Designing a nanobody against a Pseudidiomarina gamma-glutamylcyclotransferase family protein

The target is a gamma-glutamylcyclotransferase family protein from Pseudidiomarina, possibly just one domain of it.

Target sequence: MKLETVFVYGSLKRGFQNHALLAQSVAVGDATTKLPYVMLRGPGFPFLLQEHPQCQARPVHGELYAVNPDTLAQLDALEGHPHFYEREPIELVGADGSEHWAWCYFLKDLEVLSDDHQIDAASATYNWQIDYALPLEKRTA

Starting nanobody (VHH) sequence: EVQLVESGGGLVQAGESLRLSCAASGSLSGFPMVGWYRQPPGKQREGVAAIFGNGGTLYAESVKGRFAISKANAKNTVYLQMNSLRPEDTAVYYCKVIQGNDAYWGQGTQVTVSS

Computed backbone of the complex, before any changes:
Amino acid sequence: MKLETVFVYGSLKRGFQNHALLAQSVAVGDATTKLPYVMLRGPGFPFLLQEHPQCQARPVHGELYAVNPDTLAQLDALEGHPHFYEREPIELVGADGSEHWAWCYFLKDLEVLSDDHQIDAASATYNWQIDYALPLEKRTA
Amino acid sequence: EVQLVESGGGLVQAGESLRLSCAASGSLSGFPMVGWYRQPPGKQREGVAAIFGNGGTLYAESVKGRFAISKANAKNTVYLQMNSLRPEDTAVYYCKVIQGNDAYWGQGTQVTVSS
């Protein structure tokens, strides 16, 4: 069995717009990153960075899935790996305290960021919410 | 392999408008990201605008409210409408497309805004 573990924190979570790509995958459970990372508000999905000079890093809440190679390839295409996002192995802690290693997608193309995408949260943990997914400015192109 | 052809650049006066076009040799459906970047004279390249697979857009702070990115799937073309142009918008503008695991860049089109 050639399964990889992936940590998802945004549009791929249950109840979010891209979750269908994980429909055939085994849900391992909820987890939080062992190290802190920077989450920014994007246009309908979060950006995740390993660090940012002006933004607070915090542990990130999300979900773990065991995926086969075809699903991993579909996730890579969705995320534009490795040029838009790049996946890296990170450590997670499950709700029961178990430790896991999983792939996590981090934004690579930092040139498109702006400071007005910061998430001002009182919580010590980033947890992407459905109301964060709605952009403050609706755009017509 | 995708080829990108940029057009629409030129010399304009401050306050005028230009529309840049980036025509792709293949379908733009399913691309995770299409973006416009610019390189001002003597400076590093910077992001200007992006449109993502979900249809969401992102703009550099310096162009917000003045520029608009759009995509015409029937023409495999992405546009950058640039209004209220300023001399500091002078740069070579590049189109970038992410398709699956690959990134493609156009050759660039010069935009020069005179005062």
């Amino acid at each position: 069995m050639k399964l990889e573990t992936v940590f998802v924190y945004g549009s791929l979570k249950r109840g979010f717009q891209n979750h269908a790509l994980l429909a055939q995958s085994v849900a391992v459970g909820d987890a939080t990153t062992k190290l802190p990372y920077v989450m920014l508000r994007g246009p309908g999905f979060p950006f995740l960075l390993q660090e940012h000079p002006q933004c607070q890093a915090r542990p990130v809440h999300g979900e773990l899935y065991a995926v086969n190679p075809d699903t991993l390839a579909q996730l890579d295409a969705l995320e534009g790996h490795p040029h838009f996002y790049e996946r890296e192995p990170i450590e997670l802690v499950g709700a029961d305290g178990s430790e896991h290693w999983a792939w996590c997608y981090f934004l690579k193309d930092l040139e498109v960021l702006s400071d007005d995408h910061q998430i001002d949260a009182a919580s010590a943990t980033y947890n992407w919410q459905i109301d964060y997914a709605l952009p403050l400015e609706k755009r017509t192109a | 392999e995708v080829q990108l052809v940029e057009s629409g650049g030129g010399l304009v006066q401050a306050g005028e408008s230009l529309r840049l076009s980036c025509a792709a040799s293949g379908s733009l459906s399913g691309f995770p990201m299409v973006g416009w970047y610019r390189q001002p004279p003597g400076k590093q390249r910077e992001g200007v605008a992006a449109i993502f697979g979900n249809g969401g857009t992102l703009y550099a702070e310096s162009v917000k409210g003045r520029f608009a990115i759009s995509k015409a799937n029937a023409k495999n073309t992405v546009y950058l409408q640039m209004n209220s142009l300023r001399p500091e918008d002078t740069a070579v503008y590049y189109c970038k497309v992410i398709q699956g695991n690959d990134a493609y860049w156009g050759q660039g089109t010069q935009v020069t805004v005179s005062s």

The site on the target includes a loop at P43 to F45, the strand residue F47, a helix and loop running from D76 to F84, and a partly helical, acid-rich stretch between D109 and Q118. Residues are numbered sequentially along each chain, not by an antibody scheme.

Every structure and binding outcome here is a computed prediction, and none comes from an assay. All mutations are in the nanobody, and target residues are marked as such. Each variant is built on and compared with the baseline, the best design so far, which at first is the starting sequence.

1. Problem: Is predicted binding to the target worse or better with F52->T? Solution: Far worse. In CDR2, F52 lies against target P43, F45, F47 and F84, a cluster of nonpolar rings well suited to an aromatic partner. Threonine is short and partly polar, and the model finds no reliable pose with it. The likely cause is the loss of this broad hydrophobic contact, so F52 stays.

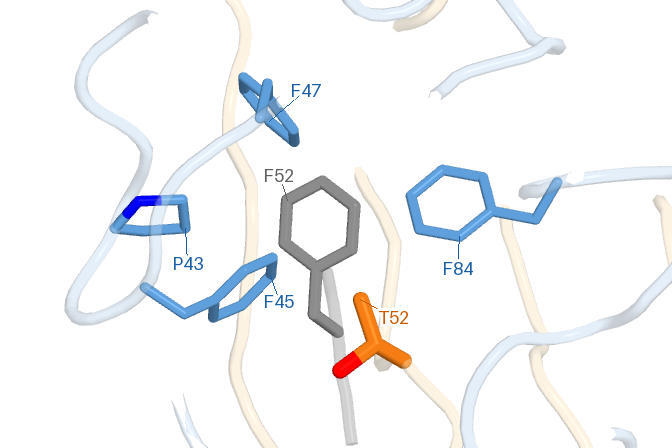
F52->T beside target P43, F45, F47 and F84, with the old side chain in gray, the new one in orange and target residues in blue. Dashes in these pictures mark polar contacts in a single prediction; the text goes by what most predictions agree on, which may be fewer bonds.

2. Problem: Explain whether the F52->L + G56->H + L58->T variant gains or loses predicted affinity compared with the baseline. Solution: It loses a great deal. All three positions are in CDR2: F52 covers the ring cluster, G56 grazes target P43, and L58 rests on target F47, V112 and H117. No dependable complex emerges. Shrinking two hydrophobic side chains probably leaves this surface poorly covered, though the blame cannot be divided among the mutations.

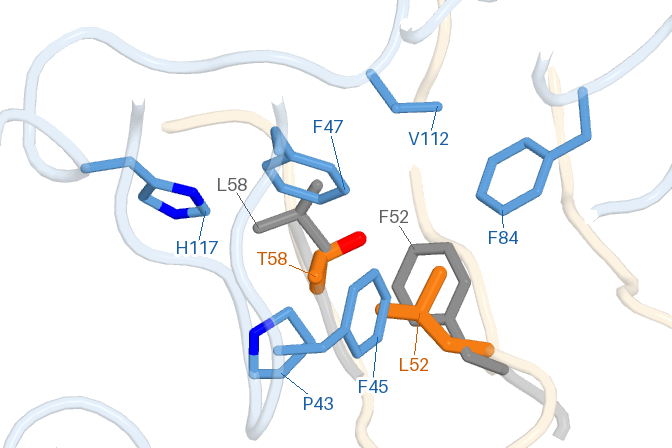
F52->L and L58->T laid onto the baseline pose, with target P43, F45, F47, F84, V112 and H117.

3. Problem: What's G30->D likely to do to binding? Solution: Likely enhance it. Position 30 in CDR1 has no lasting contact with the target as either glycine or aspartate, so contacts do not explain the gain. Replacing a flexible glycine might steady the loop, but that is conjecture. G30->D enters the baseline.

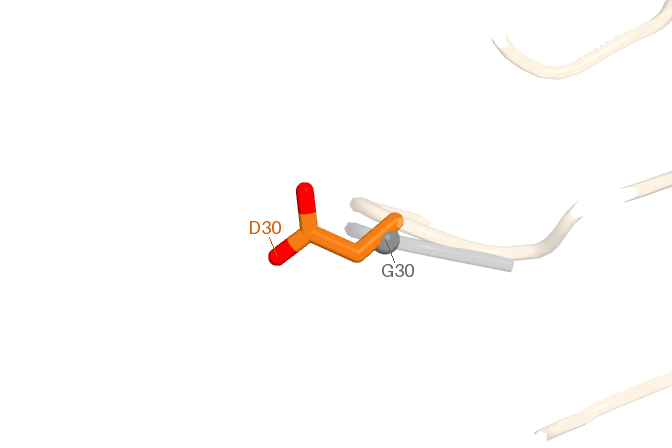
G30->D, with no target residue close enough to be drawn.

4. Problem: Might the P32->F + M33->R variant be expected to bind the target more poorly? Solution: Yes, much poorer binding is expected. In CDR1, P32 sits against target G80 and M33 against target F84. The variant cannot be placed with confidence. A bulky ring beside a long, charged arginine may be hard to fit on this close, largely nonpolar surface. The baseline stands.

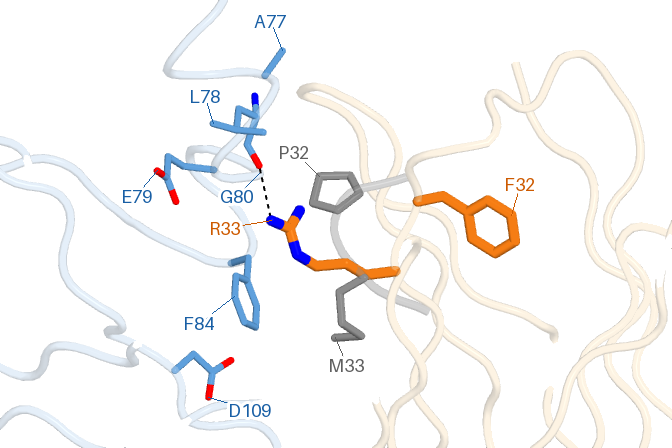
P32->F and M33->R near target L78, G80, F84 and D109.

5. Problem: In the computational model, does M33->Y + N101->S tighten or loosen the complex? Solution: It loosens the complex greatly. Besides the M33 contact with target F84, the baseline has a hydrogen bond from N101 in CDR3 to the backbone of target H81. Tyrosine may crowd the first contact and serine may be too short for the second, but with no trustworthy pose, neither idea can be checked.

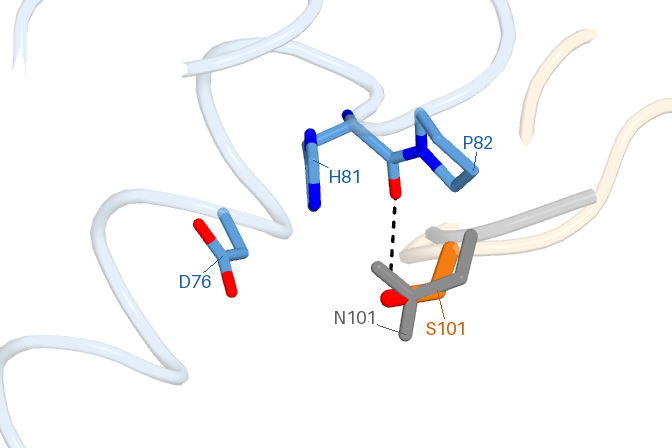
N101->S near target D76, H81 and P82.

6. Problem: Is modelled binding worse or better with F52->L + N54->Y + N101->M? Solution: Much worse, and the pose becomes uncertain. In the baseline, N54 of CDR2 lies on target F45 and hydrogen-bonds to the backbone of target P43, while N101 bonds to that of target H81. Asparagine's compact amide suits exposed backbone. The variant gives up both amides along with the F52 ring, and any of these losses could matter.

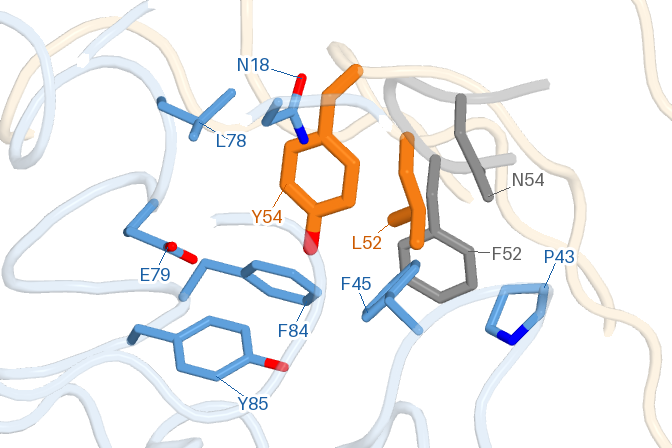
F52->L and N54->Y near target P43, F45 and F84.

7. Problem: Explain whether the M33->Y + G56->S + N101->S variant gains or loses affinity in the model. Solution: It loses heavily. This is variant 5 with a serine added at position 56, where glycine only brushes target P43. Again no convincing pose appears. The addition does not appear to make up for disturbing the contacts with target F84 and H81.

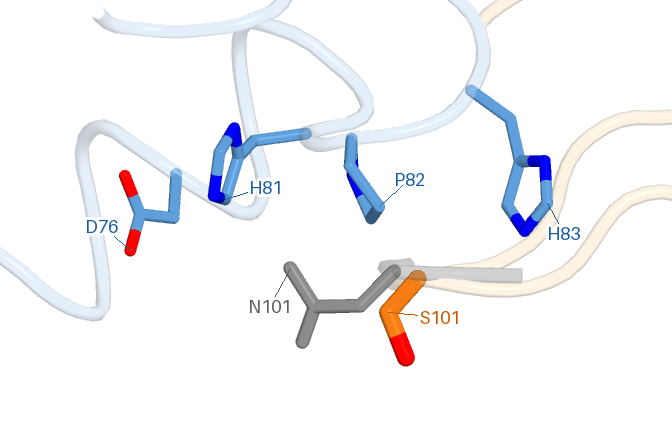
N101->S beside target D76, H81, P82 and H83.

8. Problem: What's P32->Q + I98->W likely to do to binding? Solution: Likely diminish it sharply. I98 in CDR3 nestles against target G80, H83 and F84, and P32 meets the same glycine. Having no side chain, glycine lets a partner approach closely, which may leave little room for glutamine and tryptophan together. The model settles on no clear arrangement, and the baseline is kept.

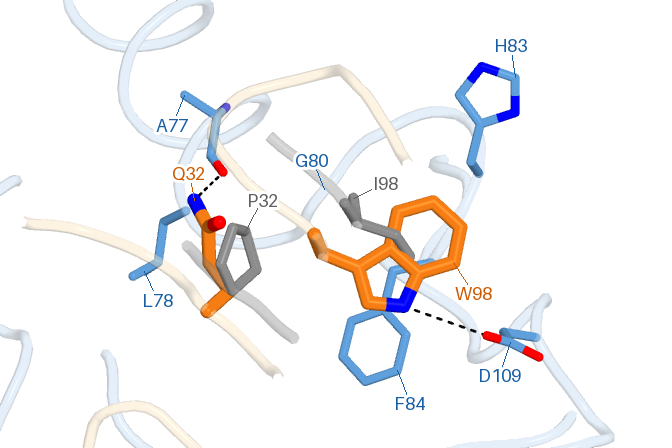
P32->Q and I98->W around target G80, H83 and F84.

9. Problem: Might the D102->N variant be expected to bind more poorly? Solution: Yes, far poorer binding is predicted. The mutation removes a negative charge from CDR3 while keeping nearly the same shape, and either residue only skims target H83. Elsewhere, P32 loses its contact with target G80, which hints at a small shift of the loops. The contacts hardly account for so large a drop, and D102 stays.

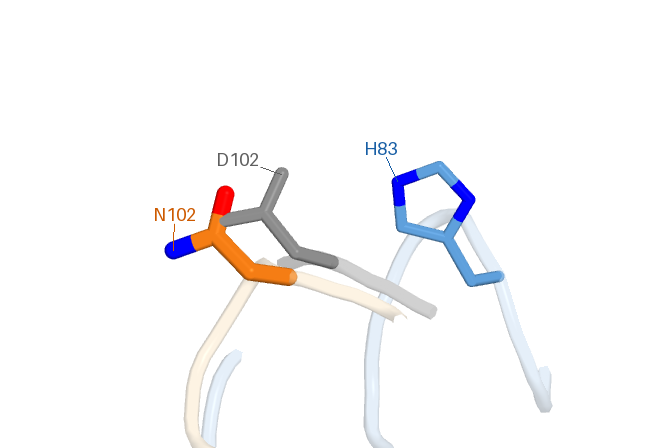
D102->N next to target H83.

10. Problem: In the model, does G56->H + I98->F + N101->G tighten or loosen the complex? Solution: It loosens it severely, leaving no reliable pose. Rings are added at position 56, near target P43, and at position 98, where isoleucine fits against target G80, H83 and F84. Glycine removes the side chain that bonds to target H81. Crowding and the missing hydrogen bond are both plausible causes.

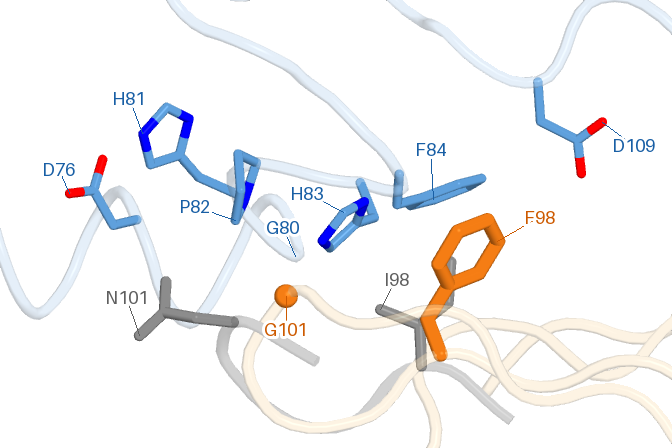
I98->F and N101->G near target G80, H81, H83 and F84.

11. Problem: Is computed binding worse or better with P32->Y + N54->D + T57->W? Solution: Worse. Y32 extends the proline's contact with target G80 to L78, E79 and F84. In CDR2, T57 only grazes target P43, whereas W57 reaches target E137, K138 and R139. The pose shifts, bringing framework R45 and E61 against target E111 and D116, and the N101 backbone bonds to target H83.

However, D54 loses the bond to the target P43 backbone and scarcely meets target F45. F52 also leaves target F47, and N101 lets go of target H81. The new contacts apparently do not repay these losses, so the baseline stands.

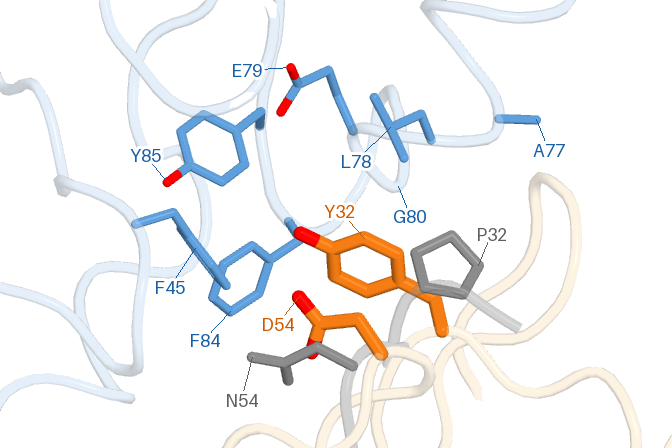
P32->Y and N54->D near target F45, L78, E79, G80 and F84.

12. Problem: Explain whether the M33->E + L58->S variant gains or loses predicted affinity. Solution: It loses substantially, and no pose is well supported. In the baseline, M33 touches target F84, and L58 covers target P43, F47 and H117. Both hydrophobic side chains become polar, which probably weakens the packing. The glutamate may also be repelled by nearby target D109.

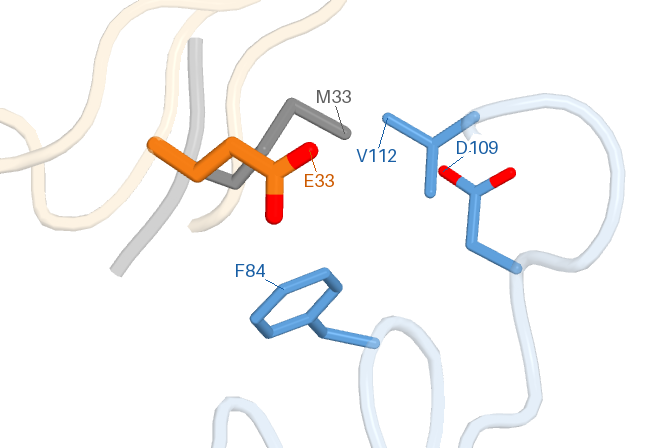
M33->E laid onto the baseline pose, with target F84, D109 and V112.

13. Problem: What's F52->S + K96->Y likely to do to binding? Solution: Likely weaken it greatly. Serine cannot cover the ring cluster as F52 does, and neutral tyrosine cannot replace the salt bridge between K96 in CDR3 and target D109. The model gives no credible complex. Since changing F52 alone is so costly in variant 1, this says little about K96 itself.

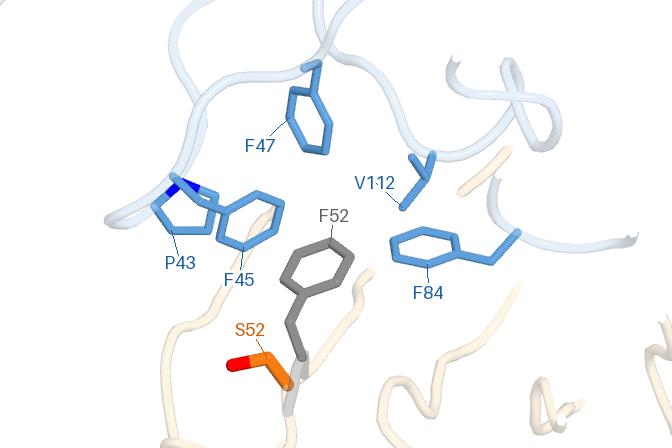
F52->S laid onto the baseline pose, with target P43, F45, F47, F84 and V112.

14. Problem: Might the P32->A + A50->L + L58->R variant be expected to bind more poorly? Solution: Yes, poorer binding is expected. In CDR2, L50 makes firm contact with target V112, which alanine only approaches. R58 keeps target F47 and bonds to the backbone of target R41, but gives up target P43 and H117. The N101 backbone gains a bond to target H83, while A32 retains only a faint touch on target G80 and its neighbors. Thinner packing at 32 and 58 may outweigh the gains, and the baseline is retained.

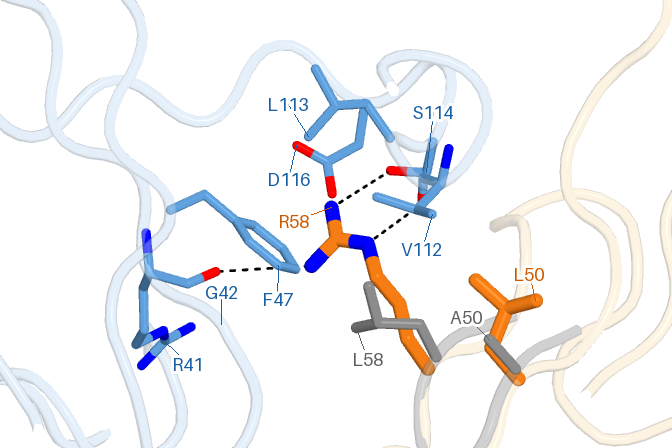
A50->L and L58->R near target R41, F47 and V112.

15. Problem: In the model, does N101->S tighten or loosen the complex? Solution: It loosens the complex greatly. Serine hovers near target H81, P82 and H83 without making asparagine's hydrogen bond to the H81 backbone, presumably because it lacks the reach. This mutation is thus costly by itself, and it may explain much of the loss in variants 5 and 7. N101 stays.

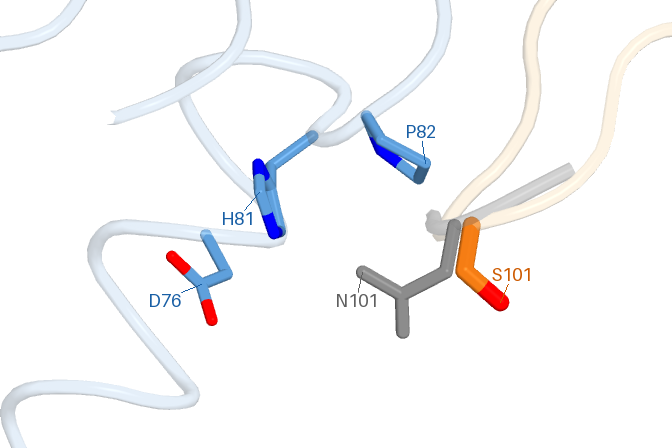
N101->S facing target D76, H81 and P82.

16. Problem: Is predicted binding worse or better with P32->V + D102->N? Solution: Better. V32 keeps the contact with target G80 and adds target F84, while N102 still only skims target H83. The N101 backbone gains a bond to target H83, although M33 slips off target F84 and F52 off target F47.

Because D102->N alone fares badly in variant 9, the valine makes the difference here, perhaps by adding compact hydrophobic packing. Valine is not tried alone, so whether N102 helps it is unknown. Both mutations enter the baseline.

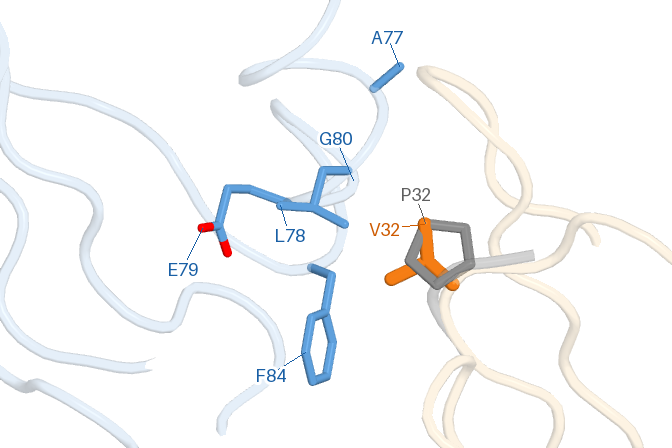
P32->V beside target L78, E79, G80 and F84.

17. Problem: Explain whether the M33->L + V34->L + I98->V variant gains or loses affinity in the model. Solution: It gains affinity. In this baseline M33 only brushes target D109, whereas L33 restores packing on target F84. Position 34 in CDR1 has no steady target contact before or after. The smaller V98 eases off target H83 and F84, touching them lightly. These modest hydrophobic swaps may improve the fit around target F84, but none can be credited separately. All three are carried forward.

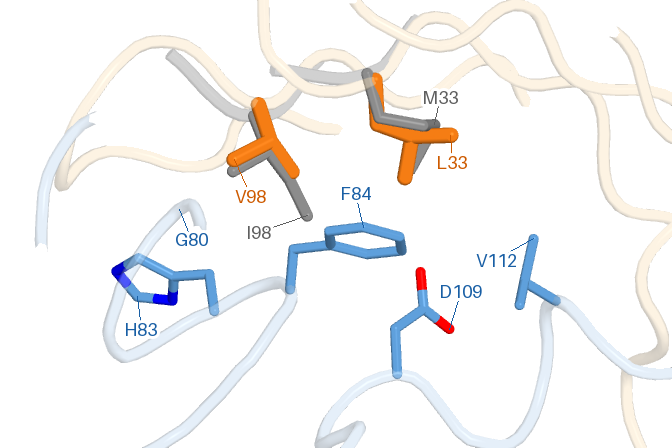
M33->L and I98->V near target G80, H83, F84 and D109.

18. Problem: What's V32->M + F52->L + G100->P likely to do to binding? Solution: Likely reduce it drastically, with no dependable pose. Methionine lengthens the side chain resting on target G80 and F84, and leucine removes the aromatic partner of target P43, F45, F47 and F84. Proline may constrain CDR3 where G100 passes close to target A77, G80 and H81. Any of these could contribute, and the baseline stands.

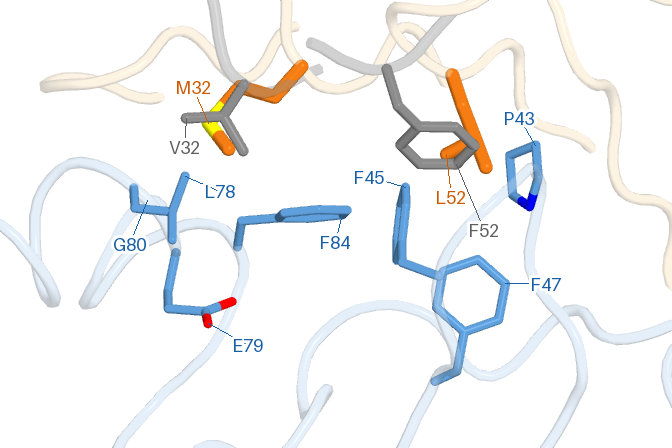
V32->M and F52->L near target P43, F45, F47, G80 and F84.

The best design overall is variant 17, carrying G30->D + P32->V + M33->L + V34->L + I98->V + D102->N. It is predicted to bind far better than the starting nanobody, and its interface is modelled with confidence.

Final sequence: EVQLVESGGGLVQAGESLRLSCAASGSLSDFVLLGWYRQPPGKQREGVAAIFGNGGTLYAESVKGRFAISKANAKNTVYLQMNSLRPEDTAVYYCKVVQGNNAYWGQGTQVTVSS

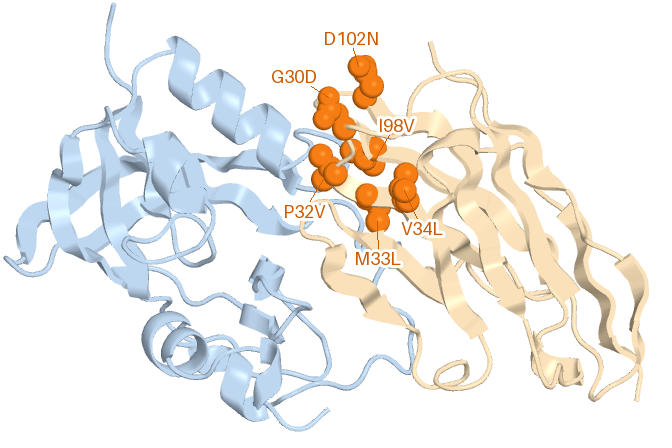
The final complex, with the target in pale blue, the nanobody in pale orange and the side chains that differ from the start as orange spheres.

The predictions favor a hydrophobic center, with F52 on target P43, F45, F47 and F84, and L58 beside it on target F47 and H117. Around target G80 and F84 they favor compact aliphatic side chains: valine at 32, leucine at 33 and valine or isoleucine at 98. Asparagine suits positions 54 and 101, which bond to the backbone of target P43 and H81, with the clearest evidence at 101.

The favored design also meets the target's acidic stretch with salt bridges from K96 to target D109 and from R45 to target E111. Framework Y37, G47 and S62 add hydrogen bonds to target D109, E111 and D116 respectively, though none of these contacts is tested in isolation. D30 helps without touching the target, while N102 is favored only in the company of V32.

The predictions argue most directly against giving up the ring at 52 or the amide at 101. Less certainly, since these mutations come in groups, they argue against aromatic rings at 32, 33 or 98 and against polar or charged residues at 33 or 58. They favor small adjustments of hydrophobic fit that preserve the existing hydrogen bonds.